# Mutating a nanobody against the flagellar protein FliT

The starting design is a 117-residue nanobody resting against helices of FliT, a flagellar protein from Gammaproteobacteria. Every structure and binding outcome here is computed, not measured.

Target: MLQLVSTGSLDNQDCEQMQVSRKRFRLAKLLRSTEEILNRAQQGDWETVEKLEHLRQMELAICFAETDHDDSPEIIEALAALVHMNKEITRLVEEARNRLVDQQQAKEVRQQAARSYEWED

Starting nanobody: QVQLQESGGGLVQPGGSLRLSCAASGFLSSTSYARWYRQAPGEEREFVAFILIRSGLTNYADSVKGRFTISRDNGKNTLYLQMNSLKPEDTAVYFCVAVDRSLRSSWGQGTQVTVSS

Predicted complex (target, then binder):
């Protein structure tokens, strides 16, 4: 004889625990991929940075869409770490962009000077 | 999980310096990041400093920026907090925290820092 078991209480607890575990797993994966982007940015490997940024874009959106005021202290601290890493990646990218702009301007000045020397002499 | 033991606390006059150590019982290579927290009697725990173990990226609470430096020694499995220009408001128990790649935290027992004339 089969015994009926209430699915409401067991399913709710199991579902909530699985959702917390999946959120933690996604955030852990996102932190690891974000640190790889940071390491590549520190090495100046901008092609890989761009590719990895594209790859994590959906995971980043999902992670922040899942953010909840009831998140555990560990999740909140991990999100803060993610935000801090993103800020540093952004700083490194902007610093690299500014160096490229400066180098192009210096190259144009040298080319203009070289053309002037060639024409006048 | 890593087990952590803090040391280096003590009594120091205002303006003095202390170096806290946090010895880990496992390889820090399994740790994603570490933090220092502090707690004064009757107050909530306060964030102090953060370091990513692989990249070395750091961050600090505004109240300690320019005075405190978090670092690590890869070869000794140890985290440090160098505390300079200490003030009475820095008086607290200081805790080291390691967070692994699965986002599980390990806390040390704490070390007392007292800044008093």

Numbering runs sequentially along each chain, without an antibody scheme. In CDR3, L103 nestles among FliT's R24, L27, A28, L31 and A78. Y33 of CDR1 lies on the target's A81, while R35 and framework Y37 engage its E77. CDR2 spans the target's E35, L38, H84, M85 and E88. Each design is compared with the reference, the best so far.

## S55A+L57I+L103I

The predicted affinity of S55A+L57I+L103I declines from the reference. In CDR2, L57 covers FliT's L38, H84, M85 and E88, but isoleucine reaches only E88. A55 shifts from the target's E35 toward L38 and Q42, while I103 keeps leucine's contacts. Thinner packing at 57 is a plausible cause, though it is not isolated.

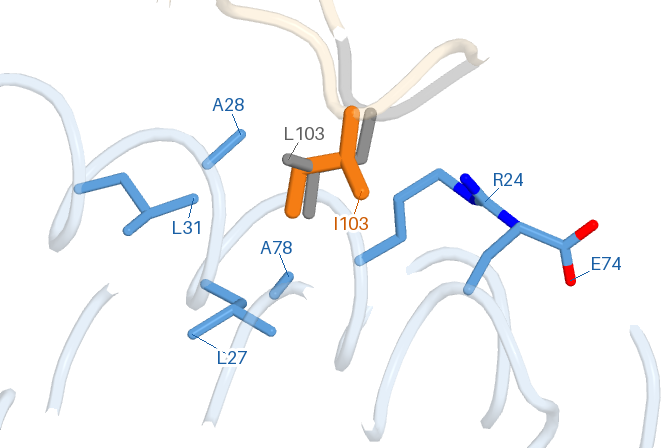
L103I beside FliT's R24, L27, L31 and A78, with the old side chain gray, the new one orange and target residues blue. Here and below, any dashes link polar atoms that lie close in one sampled model; some don't hold up in repeat predictions, and the text doesn't count them.

## S32Y+L52N+L103M

Benchmarked against the reference, S32Y+L52N+L103M ranks far lower for predicted binding. The mutations enlarge a peripheral CDR1 serine, replace the leucine lying on FliT's E35 and M85, and put a flexible chain at 103. No reliable pose emerges, so the contacts cannot apportion blame.

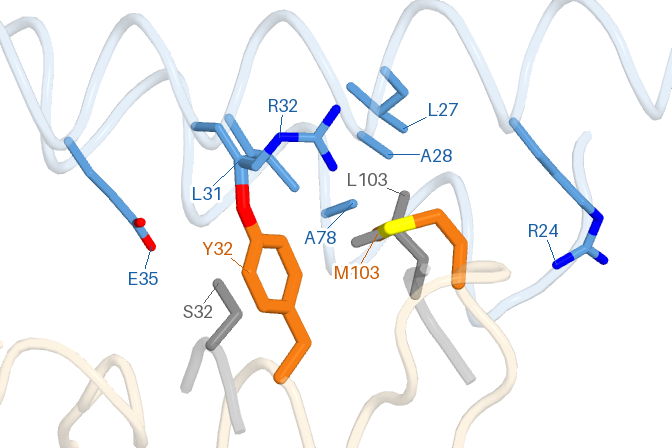
L103M and S32Y with FliT's R24, L31, R32 and E35.

## S102D+L103I+S105H

Introduced into CDR3, S102D+L103I+S105H improves predicted binding. Both serines previously only graze the target. Now D102 forms a salt bridge with FliT's R32 and H105 packs against its E74, while I103 preserves leucine's contacts. The added charge pairing and surface probably help, though their shares are unknown. This design becomes the reference.

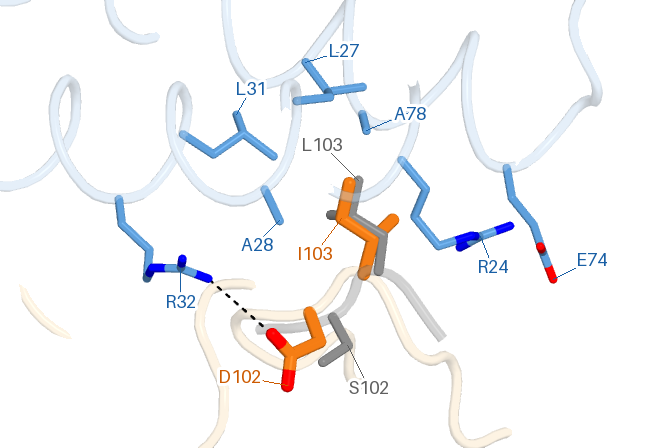
L103I and S102D with FliT's R24, A28, L31 and R32.

## Y33V

With Y33V, predicted affinity falls far below the reference. The tyrosine packs on FliT's E77 and A81 and hydrogen-bonds to E77. Valine has neither that reach nor a hydroxyl, and the complex cannot be placed with confidence, suggesting that this ring anchors it.

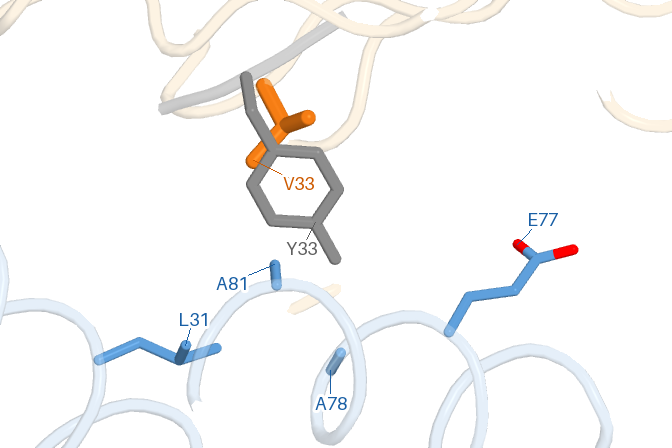
Y33V near FliT's L31, E77, A78 and A81.

## I103F

The I103F variant ranks below the reference for predicted binding. Phenylalanine keeps the backbone hydrogen bond to FliT's R24 but exchanges L27 for I75, and the binder's N59 loses its hydrogen bond to H84. Despite gains elsewhere, a flat ring seems to fit this hollow less well than isoleucine.

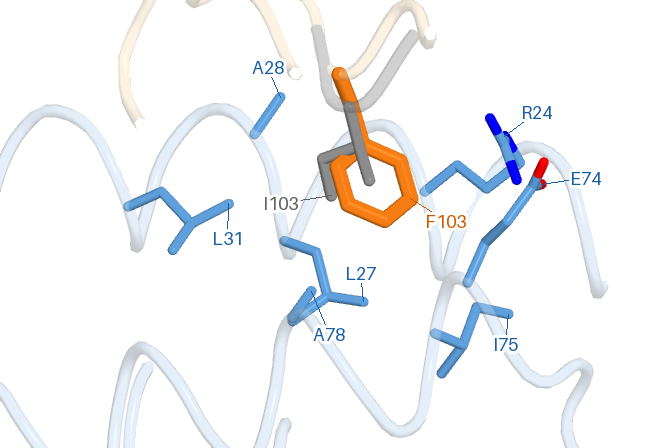
I103F among FliT's R24, L27, L31 and I75.

## S32D+R35P+L57H

Together, S32D+R35P+L57H severely impair modelled binding. D32 stays peripheral, proline gives up R35's salt bridge with FliT's E77, and H57 leaves H84, M85 and E88 for hydrogen bonds to N39 and Q42. Lost hydrophobic cover could be responsible, as could a proline disturbing the strand at the end of CDR1.

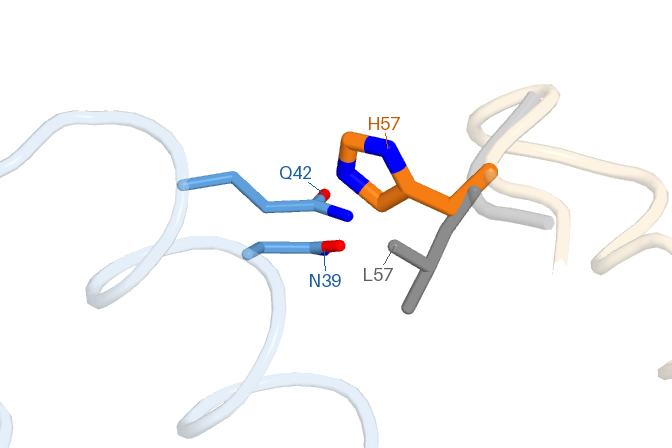
L57H near FliT's N39 and Q42, with the old binder laid onto the new pose.

## I103Y

For I103Y, computed affinity shows a steep decline. Tyrosine hydrogen-bonds to the backbone of FliT's E74 and I75, but loses the bond to R24 and the packing on L27. As with phenylalanine, the ring appears ill-suited, and burying a hydroxyl may add to the cost.

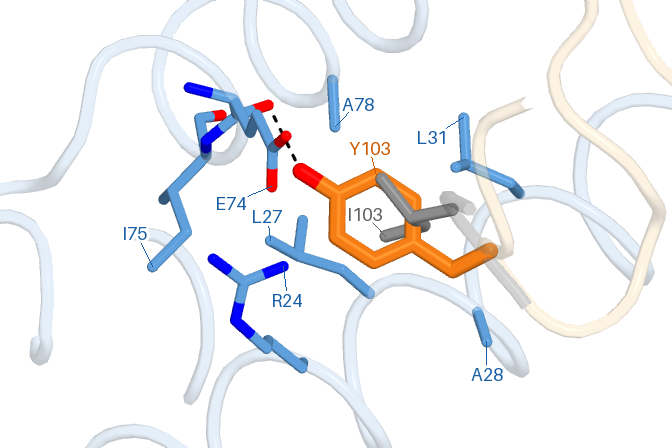
I103Y among FliT's R24, L27, E74 and I75.

## Y33I

Set against the reference, Y33I ranks far lower for predicted binding. Isoleucine only brushes FliT's A81 and loses tyrosine's hold on E77. Hydrophobicity alone is apparently not enough here.

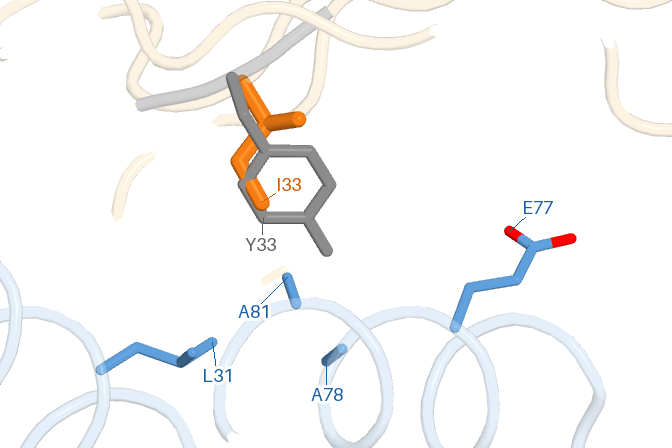
Y33I near FliT's E77 and A81.

## S55T

Introducing S55T has essentially no effect on predicted binding. Threonine keeps serine's packing on FliT's L38, adds N39 and makes a backbone hydrogen bond to Q42. This CDR2 position seems to tolerate the extra methyl without profiting, and serine stays.

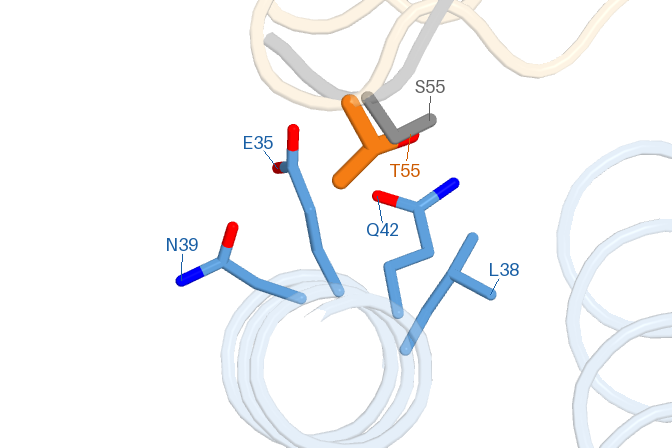
S55T beside FliT's L38, N39 and Q42.

## F50I+N59Q+R101H

The affinity prediction for F50I+N59Q+R101H is a decline from the reference. I50 scarcely reaches FliT's A81, where phenylalanine packs, and Q59 touches H84 without asparagine's hydrogen bond. H101 retains the contacts with the target's R32 and adds a bond to E35. The CDR2 losses may outweigh that gain.

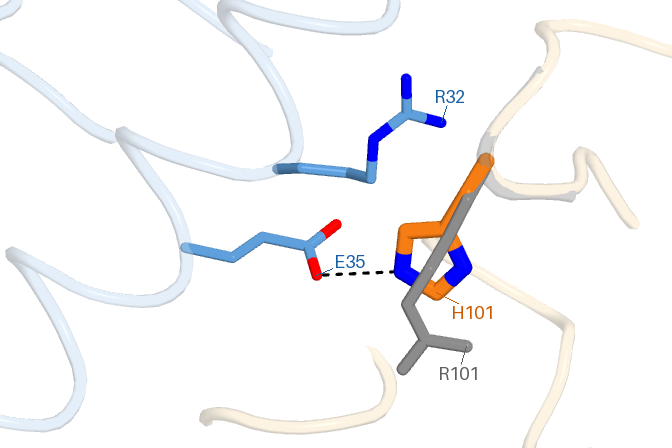
R101H beside FliT's R32 and E35.

## Y33H+I103M+H105N

Compared with the reference, Y33H+I103M+H105N ranks far lower for predicted binding. The pose is too uncertain to read contacts from. Losing Y33 could suffice, given the valine and isoleucine results, but the binder's packing on FliT's L27 and E74 is also put at risk.

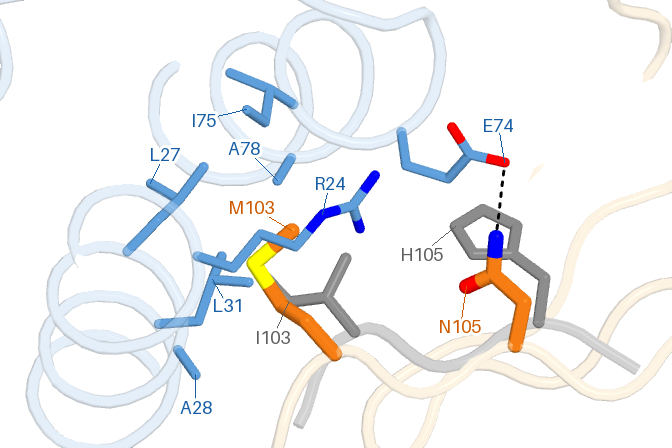
I103M and H105N with FliT's R24, L27, E74 and A78.

## R54K

R54K leaves modelled binding about the same. The reference's arginine packs on FliT's E35, whereas lysine keeps the charge but hardly makes contact. That packing seems to matter little, and arginine stays.

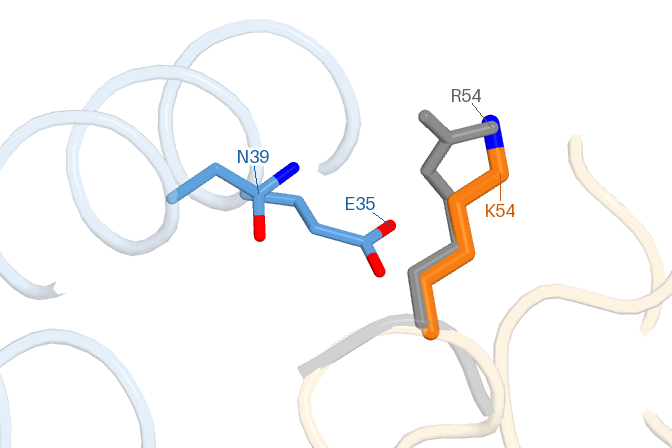
R54K near FliT's E35 and N39.

## R35N

With R35N, predicted affinity improves on the reference. A hydrogen bond to FliT's E77 replaces the salt bridge, and the binder's H105 now packs on E77 too. The shorter side chain may relieve crowding around this glutamate while still offering it a donor. N35 is carried forward.

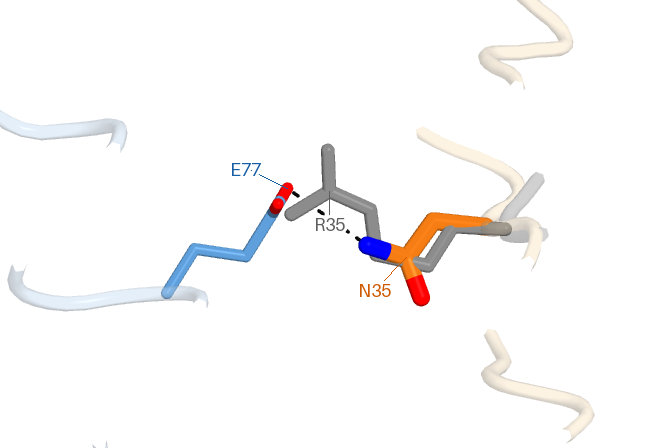
R35N beside FliT's E77.

## L52Q

Benchmarked against the updated reference, L52Q ranks higher for predicted binding. Like leucine, glutamine packs on FliT's E35 and M85. The binder's S32 gains a hydrogen bond to E35 and R54 a salt bridge, although I103 loses packing on R24 and L31. An amide may be a better neighbor for the carboxylate while still reaching the methionine. Q52 joins the reference.

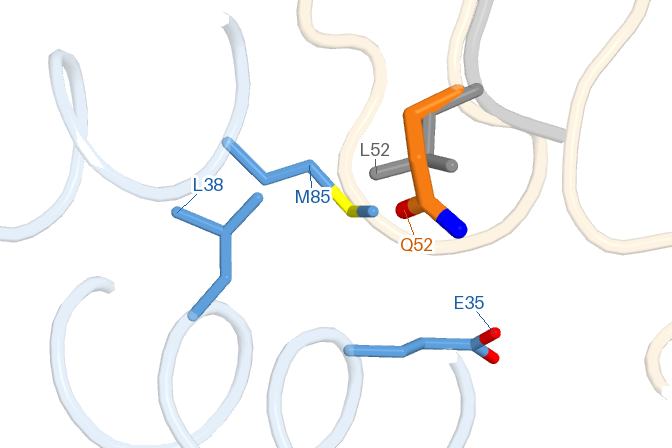
L52Q beside FliT's E35, L38 and M85.

## R104Y

In CDR3, R104Y sharply impairs predicted binding. The arginine only grazes FliT's R24, yet the variant yields no dependable pose. Direct contacts do not explain this; loop shape or charge may be involved.

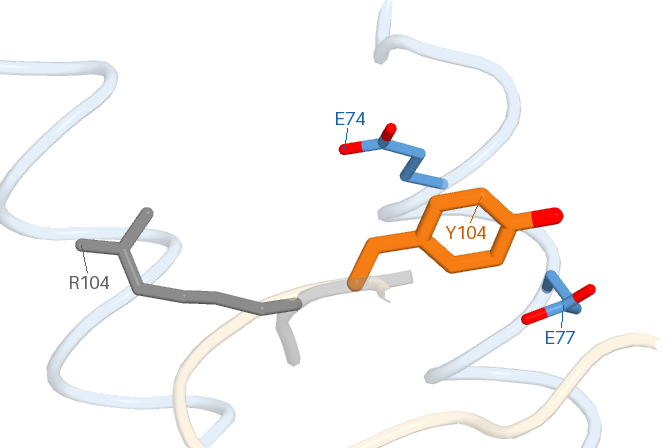
R104Y near FliT's E74 and E77, with the variant laid onto the earlier design's pose.

## R54T

Predicted affinity for R54T shows no real departure from the reference. Threonine trades arginine's salt bridges with FliT's E35 and E36 for hydrogen bonds to E35 and N39. Positive charge appears dispensable here, but the reference keeps R54.

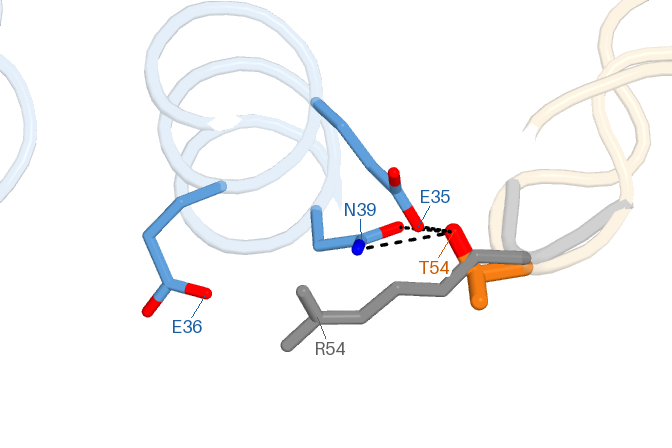
R54T near FliT's E35, E36 and N39.

## Y33A+F50N+S55D

The Y33A+F50N+S55D variant ranks far below the reference for predicted binding, and no trustworthy pose is found. It removes both rings covering FliT's A81 and places an acid near its E35. Losing Y33 may be enough, though the mutations cannot be separated.

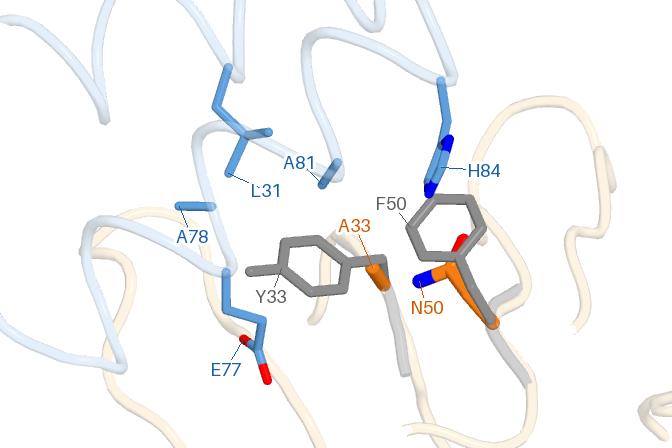
Y33A and F50N near FliT's E77, A81 and H84, with the variant laid onto the earlier design's pose.

## The final design

The best design carries R35N+L52Q+S102D+L103I+S105H. Its predicted binding is far better than the start's, with a confidently modelled interface.

Final nanobody: QVQLQESGGGLVQPGGSLRLSCAASGFLSSTSYANWYRQAPGEEREFVAFIQIRSGLTNYADSVKGRFTISRDNGKNTLYLQMNSLKPEDTAVYFCVAVDRDIRHSWGQGTQVTVSS

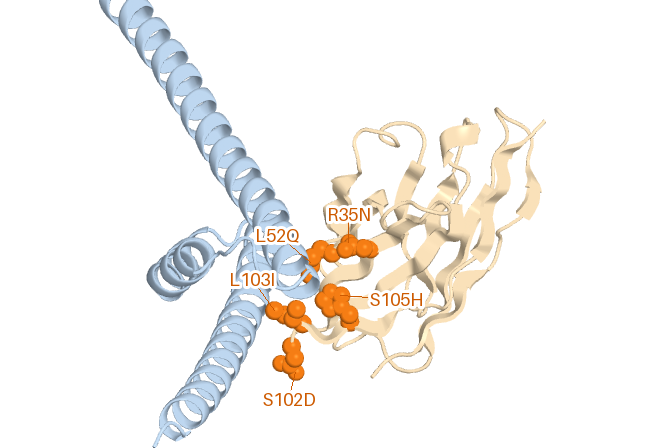
The final complex, with FliT pale blue, the nanobody pale orange and side chains that differ from the start as orange spheres.

## What FliT wants from a binder

The predictions favor tyrosine at binder position 33, packing on FliT's L31 and A81 and bonding to E77, and a branched aliphatic residue at 103, against L27, A28 and A78. F50 and L57 are worth keeping over the target's A81, H84 and M85, though they are only ever changed in combination.

Around this core, the predictions favor neutral amides near target glutamates: N35 at E77 and Q52 at E35. D102 opposite FliT's R32 and H105 against its E74 and E77 are supported as part of a group. Positions 54 and 55 tolerate the polar replacements tried singly. The changes to avoid, on these predictions, are replacing Y33, putting an aromatic ring at 103 and swapping R104 for tyrosine.